# Reading a minibinder's interface with a PylC N-terminal domain protein

A phenylalanine sits in a loop of our target, near a proline, with leucines and a tyrosine elsewhere in the site. The target is a PylC N-terminal domain-containing protein from Pedobacter sp., and the binder is a 63-residue minibinder with two helices. Every structure and binding effect here is computed, and none is measured.

Target sequence: MKILITGGTSATALKLLKTFSAHQVILADYGEVPSFSSAAYNLVSLGDRNDDTLAHTILNNCLDLAVDAVLPLQNYEIEALAKAEVLFNEFNIEVLLPRQEILEAYFTQGENVKADEYVIFIQGEIIFSTLENEFVALQGRGENLSGAYYFAHEKLYLITI

Starting binder: QKSEEEEEKEDLIKLLFVMYRFELKQAIKEYEEDGDGDVEKLIKEIKEIFEMFMEILFEIINQ

A model of the two together, with the target as the first chain:
């Protein structure tokens, strides 16, 4: 599975990178990014940031790079990609976010929650977790969650930077 | 002969240092472009970048 992670020049992206050790990961960010390429990790530029075309820009990069999934970390990308999930899925690209109709339970525009504990879901299944918690596992399956989440105050918060 | 897992870890460490150098360059560039000459602010930012990247490095190594 090849995964594109936006916000790719951030320490948060690097921290999450090891949780995808069985995958190919492309780190991506807008504007100038340093050059890096290896068998497992690449770093690329998405080009210029344009908030009116975020989903289109990310989709085009996903197609050019032949990725299977995208994990958006930029706070300003989340609503756009959640709304575009059906379009991405038509090209066999998974959007690693909660579905649009449940997004507000996990994400508030302009807020960046940080915590020590985190979990990553793909289609309701935990692929990495720093904690063992039955309610977290049940919530992931019950809502068929995808994405990376901090766990704090008995609640899941979508990881953004 | 290195395993696939060892090669991946080495590549991750290389990527970490590429990103560290990038963050340092951005911090220095902003200091030079802002022009207020506050060296203490620059030094504080560099220390924060170093601590963050060293924490990630130790997590990778101790895995």
């Amino acid at each position: 599975m090849k995964i594109l992670i936006t916000g790719g020049t951030s320490a948060t992206a690097l921290k999450l990178l090891k949780t995808f050790s069985a995958h190919q990961v492309i780190l991506a960010d807008y504007g100038e990014v340093p050059s890096f390429s290896s068998a497992a990790y690449n770093l690329v530029s998405l080009g210029d940031r344009n908030d009116d075309t975020l989903a289109h820009t990310i989709l085009n990069n996903c197609l050019d790079l032949a990725v299977d999934a995208v994990l958006p970390l930029q706070n300003y990308e989340i609503e756009a990609l959640a709304k575009a999930e059906v379009l991405f899925n038509e090209f066999n690209i998974e959007v690693l976010l909660p579905r649009q109709e449940i997004l507000e339970a996990y994400f508030t525009q302009g807020e960046n929650v940080k915590a020590d504990e985190y979990v990553i879901f793909i289609q309701g299944e935990i692929i990495f977790s720093t904690l063992e918690n039955e309610f977290v596992a049940l919530q992931g399956r019950g809502e068929n969650l995808s994405g990376a989440y901090y766990f704090a105050h008995e609640k899941l918060y979508l990881i953004t930077i | 002969q290195k395993s696939e897992e060892e090669e991946e870890k080495e590549d991750l460490i290389k990527l970490l240092f590429v990103m560290y150098r990038f963050e340092l360059k951005q911090a220095i560039k902003e200091y030079e472009e802002d022009g207020d000459g506050d060296v203490e602010k620059l030094i504080k930012e560099i220390k924060e970048i170093f601590e963050m990247f060293m924490e990630i490095l130790f997590e990778i190594i101790n895995q």

The binder's first helix lies against target Thr9, Leu14, Pro34, Phe36 and Tyr41, among others, while its second meets target Ala11 and Leu14. All mutations are in the binder. Each mutant is built from and compared with the current lead, initially the starting design.

## Mutant 1

What is the verdict on p.Phe22Leu?

Prediction: detrimental. Phe22, in the first helix, rests against target Thr9 and Pro34. With leucine, the complex cannot be modelled reliably, so the new contacts are unknown. Aromatic rings stack well against proline, and a shorter, branched side chain may be a poor substitute.

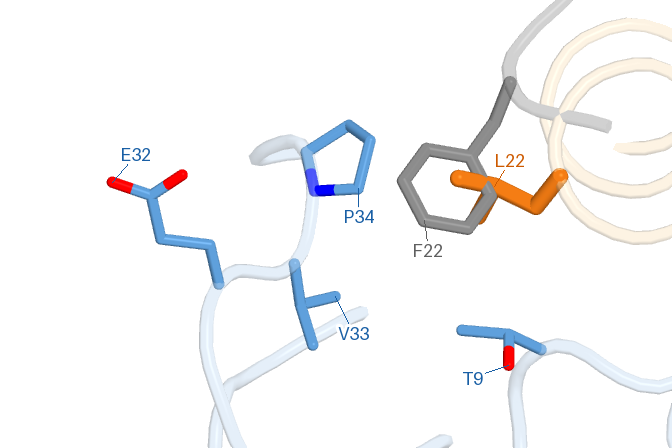
The p.Phe22Leu mutation near target Thr9 and Pro34, with the old side chain gray, the new one orange and target residues blue. In every panel, a dashed line is a polar contact in that particular model; the text follows the consensus of the predictions, so the two can differ.

## Mutant 2

Is p.Leu12Glu + p.Val18Leu + p.Phe22Gly good or bad for binding?

Prediction: bad. In the current lead, Leu12 touches target Leu17 and Tyr41, while Val18 and Phe22 share target Pro34. No dependable binding arrangement emerges for the mutant. Putting charge into a nonpolar contact and removing a ring are both plausible costs, but we cannot separate the three mutations.

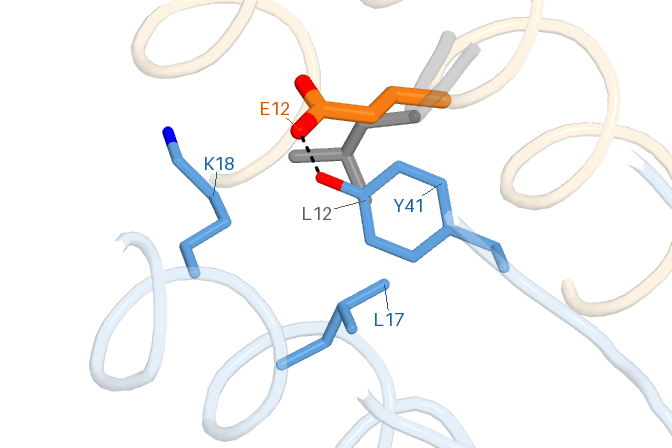
The p.Leu12Glu mutation with target Leu17, Lys18 and Tyr41.

## Mutant 3

Plainly put, does p.Leu15Asn help or harm binding?

Prediction: it harms. Leu15, midway along the first helix, nestles among target Leu14, Phe36 and Tyr41. The mutant's placement is uncertain. Asparagine is close to leucine in size, but its amide needs hydrogen-bond partners, which this greasy patch probably supplies poorly.

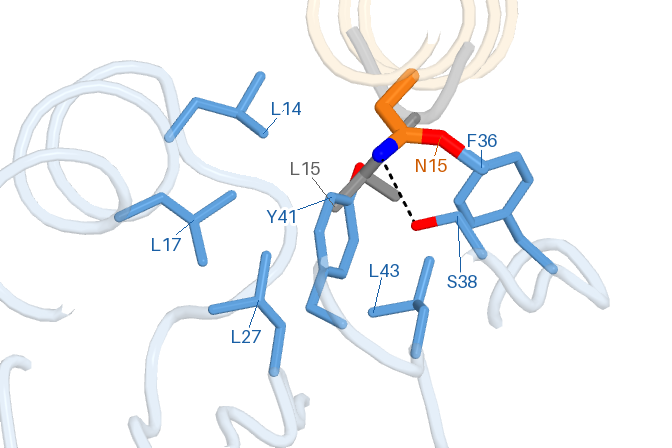
The p.Leu15Asn mutation among target Leu14, Phe36, Tyr41 and their neighbours.

## Mutant 4

Does p.Phe22Arg + p.Glu23Asp + p.Ile56Met represent an improvement in binding?

Prediction: no, a regression. In the current lead, Phe22 covers target Thr9 and Pro34, Glu23 grazes target Thr9, and Ile56 meets target Ala11 from the second helix. The mutant yields no trustworthy contacts. Losing the ring is again a suspect, though either accompanying mutation could contribute.

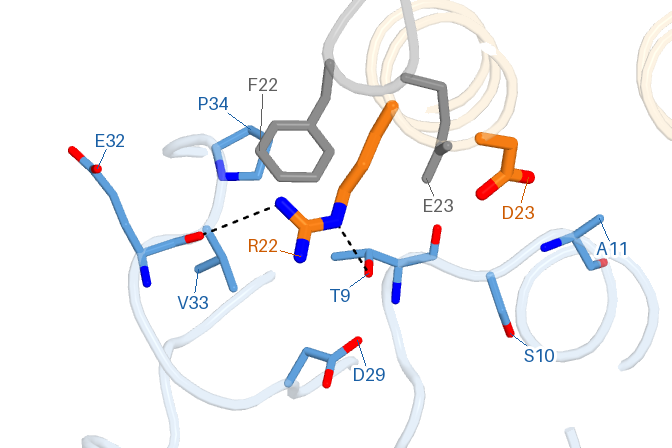
The p.Phe22Arg + p.Glu23Asp mutations near target Thr9, Glu32 and Pro34.

## Mutant 5

With p.Asp11Trp + p.Ile56Lys + p.Glu59Asp, is binding tightened or loosened?

Prediction: loosened, by the look of it. Beforehand, Asp11 touches target Ser38, Ile56 touches target Ala11, and Glu59 just reaches target Lys15 and Lys18. Afterwards, the binder's position is unresolved. A new lysine near those target lysines could be repelled, while shortening Glu59 might withdraw a useful negative charge.

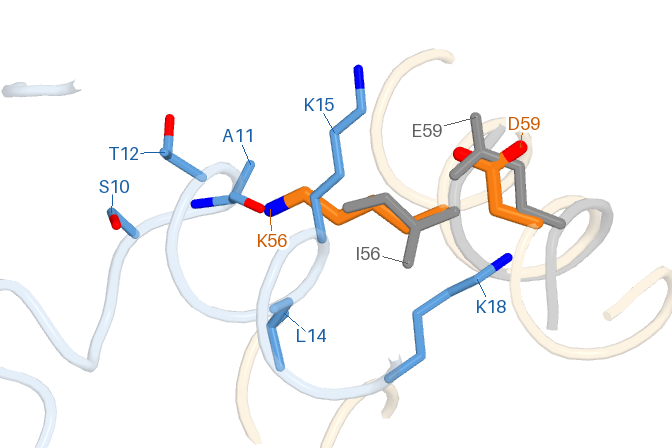
The p.Ile56Lys + p.Glu59Asp mutations, laid onto the earlier design's pose, near target Ala11, Lys15 and Lys18.

## Mutant 6

Does p.Leu12Ala + p.Val18Ala + p.Glu59Gln strengthen or weaken the complex?

Prediction: weakens it. The alanines trim side chains that reach target Leu17, Tyr41 and Pro34, and glutamine removes a charge near target Lys15 and Lys18. Less buried surface and less attraction could both matter, but the modelled complex is too uncertain to show either.

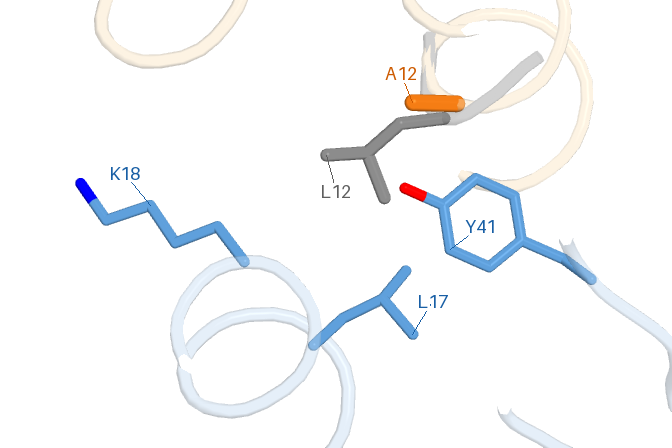
The p.Leu12Ala mutation with target Leu17, Lys18 and Tyr41.

## Mutant 7

What is the verdict on p.Val18Ile + p.Met19Leu + p.Phe22Tyr?

Prediction: greatly beneficial. Ile18 keeps valine's contact with target Pro34 and adds target Phe36. Leu19 retains methionine's contacts with target Thr9 and Leu14 and adds target Leu43. Tyr22 keeps a ring against target Thr9 and Pro34, and hydrogen-bonds to the backbone of target Glu32.

Elsewhere, binder Leu16, Phe53 and Ile56 gain contacts with target Leu14, Ala11 and Lys15 respectively, while binder Leu12 loses target Leu17. A fuller nonpolar fit is a reasonable explanation, though no single mutation can claim the credit. This mutant becomes the current lead.

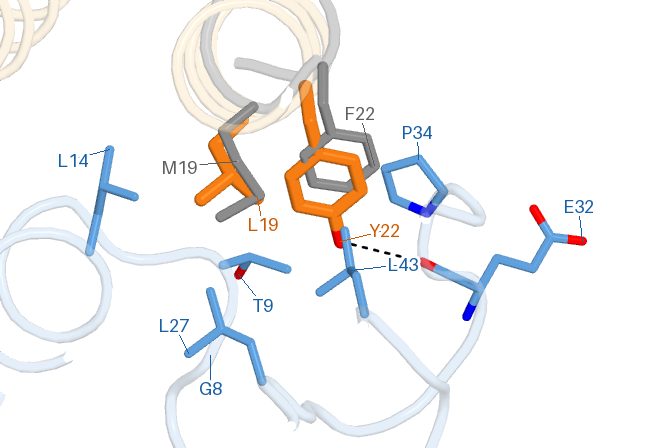
The p.Met19Leu + p.Phe22Tyr mutations with target Thr9, Leu14, Glu32, Pro34 and Leu43.

## Mutant 8

Is p.Glu8Val + p.Phe53His + p.Ile56Tyr good or bad for binding?

Prediction: very bad. Val8 keeps target Tyr41 but loses target Ala40. Where Phe53 lies against target Ala11 and Leu14, histidine only brushes the alanine. Tyr56 also gives up target Ala11, although it hydrogen-bonds to the backbone of target Leu14. That bond apparently cannot make up for the lost packing.

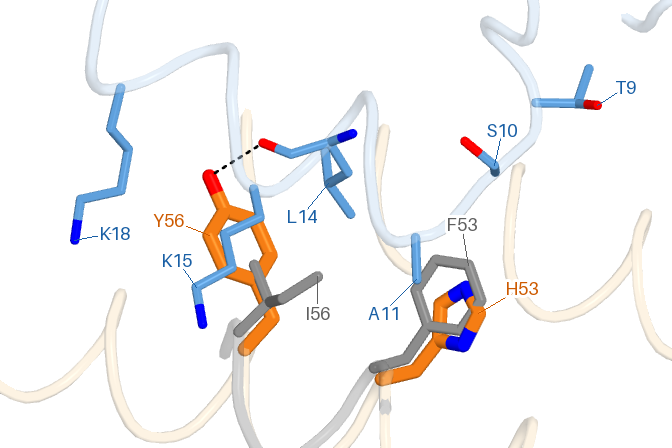
The p.Ile56Tyr + p.Phe53His mutations near target Ala11, Leu14 and Lys15.

## Mutant 9

Can you say plainly whether p.Gln63Asp helps or harms binding?

Prediction: it helps. Neither residue at the binder's C-terminus makes lasting contact with the target, so contacts do not explain the gain. Long-range attraction to the target's lysines is only a conjecture. Asp63 is carried forward in the current lead.

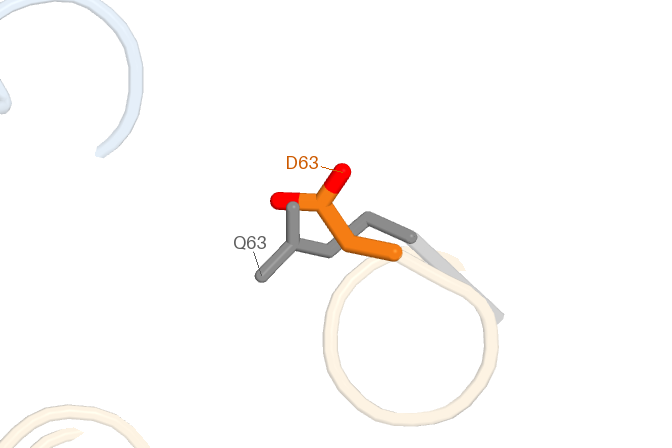
The p.Gln63Asp mutation, with no target residue close enough to draw.

## Mutant 10

Does p.Leu19Ile + p.Tyr22Phe + p.Ile56Leu represent an improvement in binding?

Prediction: no, a large regression. Ile19 loses target Leu43 and picks up target Ser10. Phe22 and Leu56 keep their predecessors' packing partners, and binder Leu15 gains target Leu27. These modest shifts hardly explain so large a drop. Branching close to the backbone may suit position 19 poorly, but that mutation is not isolated.

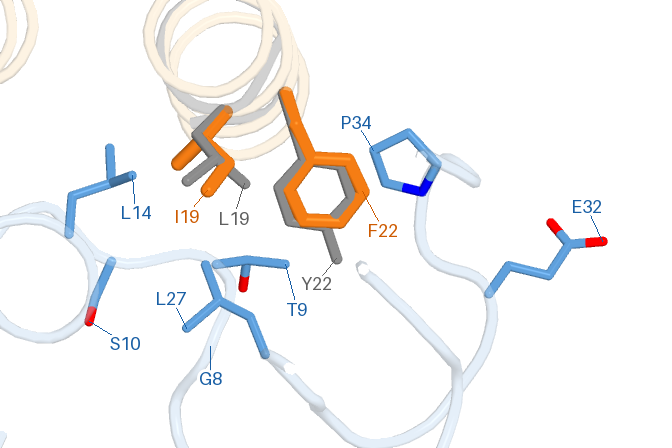
The p.Leu19Ile + p.Tyr22Phe mutations near target Thr9, Ser10, Leu14 and Pro34.

## Mutant 11

With p.Asp11Glu + p.Tyr22His + p.Lys47Glu, is binding tightened or loosened?

Prediction: loosened, it seems. Glu11 hydrogen-bonds to target Ser38, which aspartate simply touches. His22 stays against target Thr9 and Pro34, and position 47 remains off the interface. However, binder Leu12, Lys14 and Leu15 lose target Lys18, Phe36 and Leu43 respectively, which may outweigh the new bond.

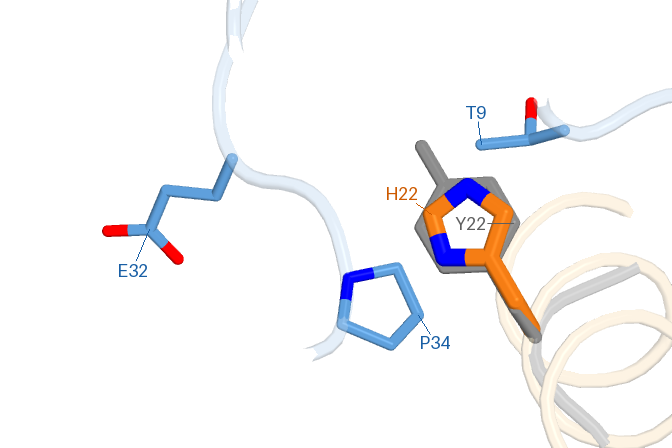
The p.Tyr22His mutation with target Thr9, Glu32 and Pro34.

## Mutant 12

Does p.Leu12Met + p.Leu16Ile + p.Glu23Ile strengthen or weaken the complex?

Prediction: weakens it greatly. Met12 adds target Leu17, Ile16 keeps target Leu14, and Ile23 settles against target Thr9 and Ser10, which glutamate only skims. Yet binder Leu15 loses target Leu14, Ile56 loses target Ala11, and Ile60 loses target Lys18. Local gains may come at the price of seating both helices less well.

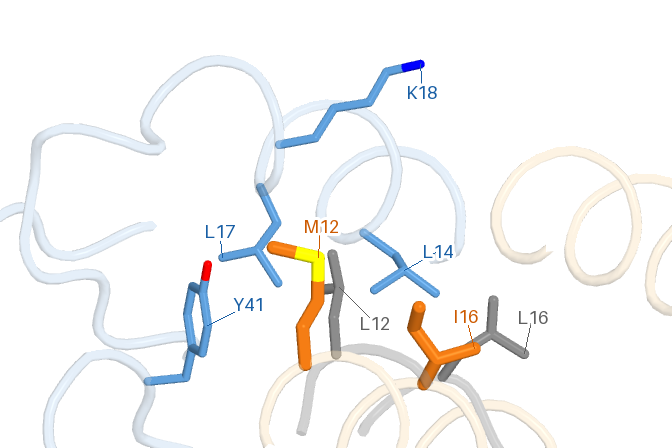
The p.Leu12Met + p.Leu16Ile mutations near target Leu14, Leu17, Lys18 and Tyr41.

## Mutant 13

What is the verdict on p.Gly35Lys?

Prediction: neutral. Position 35 lies in the loop between the binder's helices, and neither residue steadily meets the target. The hydrogen bond from binder Tyr22 to the target Glu32 backbone, which comes and goes between models, appears here without evident benefit. The current lead keeps glycine.

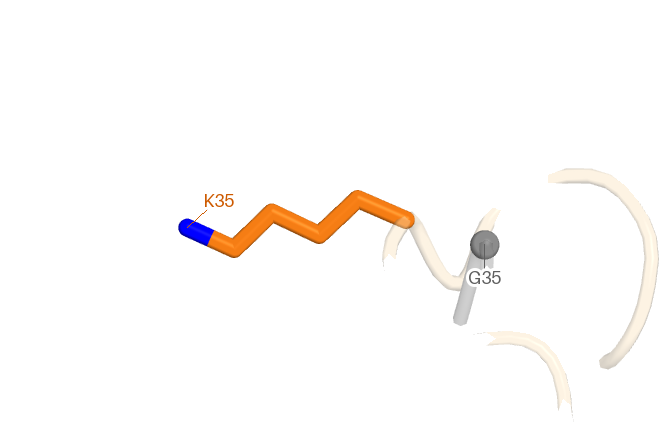
The p.Gly35Lys mutation, with no target residue near enough to draw.

## Mutant 14

Is p.Tyr22His alone good or bad for binding?

Prediction: neither good nor bad. Histidine preserves the contacts with target Thr9 and Pro34, although binder Leu15 loses target Leu43. This suggests that a flat ring matters more here than tyrosine's hydroxyl. It also suggests that Mutant 11 suffers from its other mutations, or from the combination. Tyr22 stays.

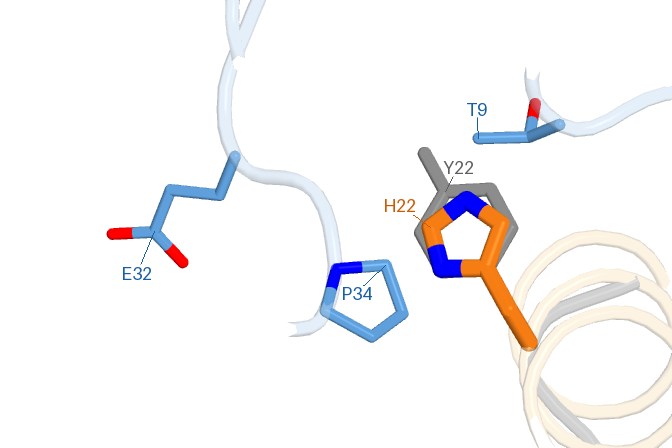
The lone p.Tyr22His mutation beside target Thr9, Glu32 and Pro34.

## Mutant 15

In plain terms, does p.Glu23Gln + p.Met52Glu help or harm binding?

Prediction: it helps. Where Glu23 makes only glancing contact, glutamine hydrogen-bonds to both the backbone and side chain of target Thr9. Its amide can donate hydrogen bonds, which a charged carboxylate cannot. On the second helix, Glu52 preserves methionine's contact with target Ala11 and adds a salt bridge to target Lys114. Either or both may explain the gain, and both enter the current lead.

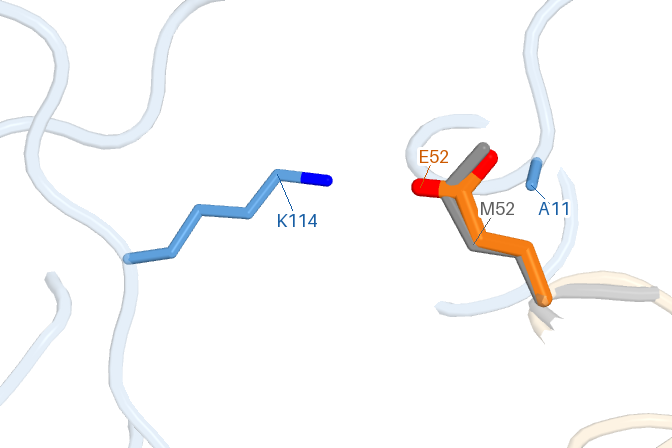
The p.Met52Glu mutation with target Ala11 and Lys114.

## Mutant 16

Does p.Asp11Leu + p.Leu16His + p.Gln23Ser represent an improvement in binding?

Prediction: no, a regression. Leu11 adds target Phe36 and Tyr41 to its contact with target Ser38, but binder Leu15 loses target Tyr41 and Leu43, and binder Glu8 loses target Ala40. His16 puts a polar ring against target Leu14, and Ser23 keeps only the backbone bond to target Thr9. Any of these costs could outweigh the extra packing.

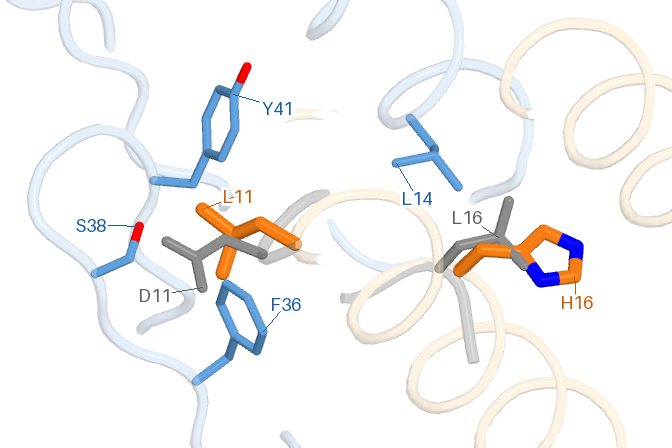
The p.Asp11Leu + p.Leu16His mutations near target Leu14, Phe36, Ser38 and Tyr41.

## What does this target want?

The best design is Mutant 15, which carries p.Val18Ile + p.Met19Leu + p.Phe22Tyr + p.Glu23Gln + p.Met52Glu + p.Gln63Asp. It is predicted to bind far better than the start, with a confidently modelled interface.

Final binder: QKSEEEEEKEDLIKLLFILYRYQLKQAIKEYEEDGDGDVEKLIKEIKEIFEEFMEILFEIIND

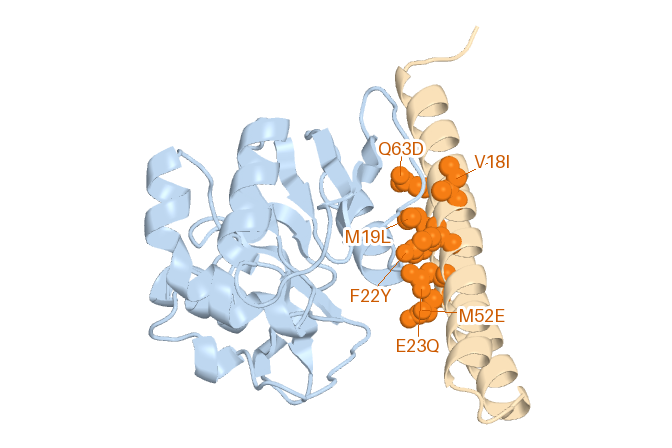
The final complex, with the target pale blue, the binder pale orange and side chains that differ from the start as orange spheres.

The predictions favor a nonpolar core. On the binder's first helix, Leu12, Leu15, Leu16, Ile18 and Leu19 together cover target Leu14, Pro34, Phe36, Tyr41 and Leu43. Position 22 appears to need an aromatic ring against target Pro34, with tyrosine and histidine performing alike. On the second helix, Phe53 and Ile56 cover target Ala11 and Leu14.

At the rim, they favor matched polar partners: binder Gln23 for target Thr9, Glu52 for target Lys114, and Glu59 for target Lys18. Terminal Asp63 is favored for reasons the contacts leave open.

The clearest things to avoid are a polar residue such as asparagine at binder position 15 and the loss of the ring at 22. Combined mutants also caution against shrinking or rebranching core side chains, and against gaining a hydrogen bond or local contact at the expense of the surrounding nonpolar fit.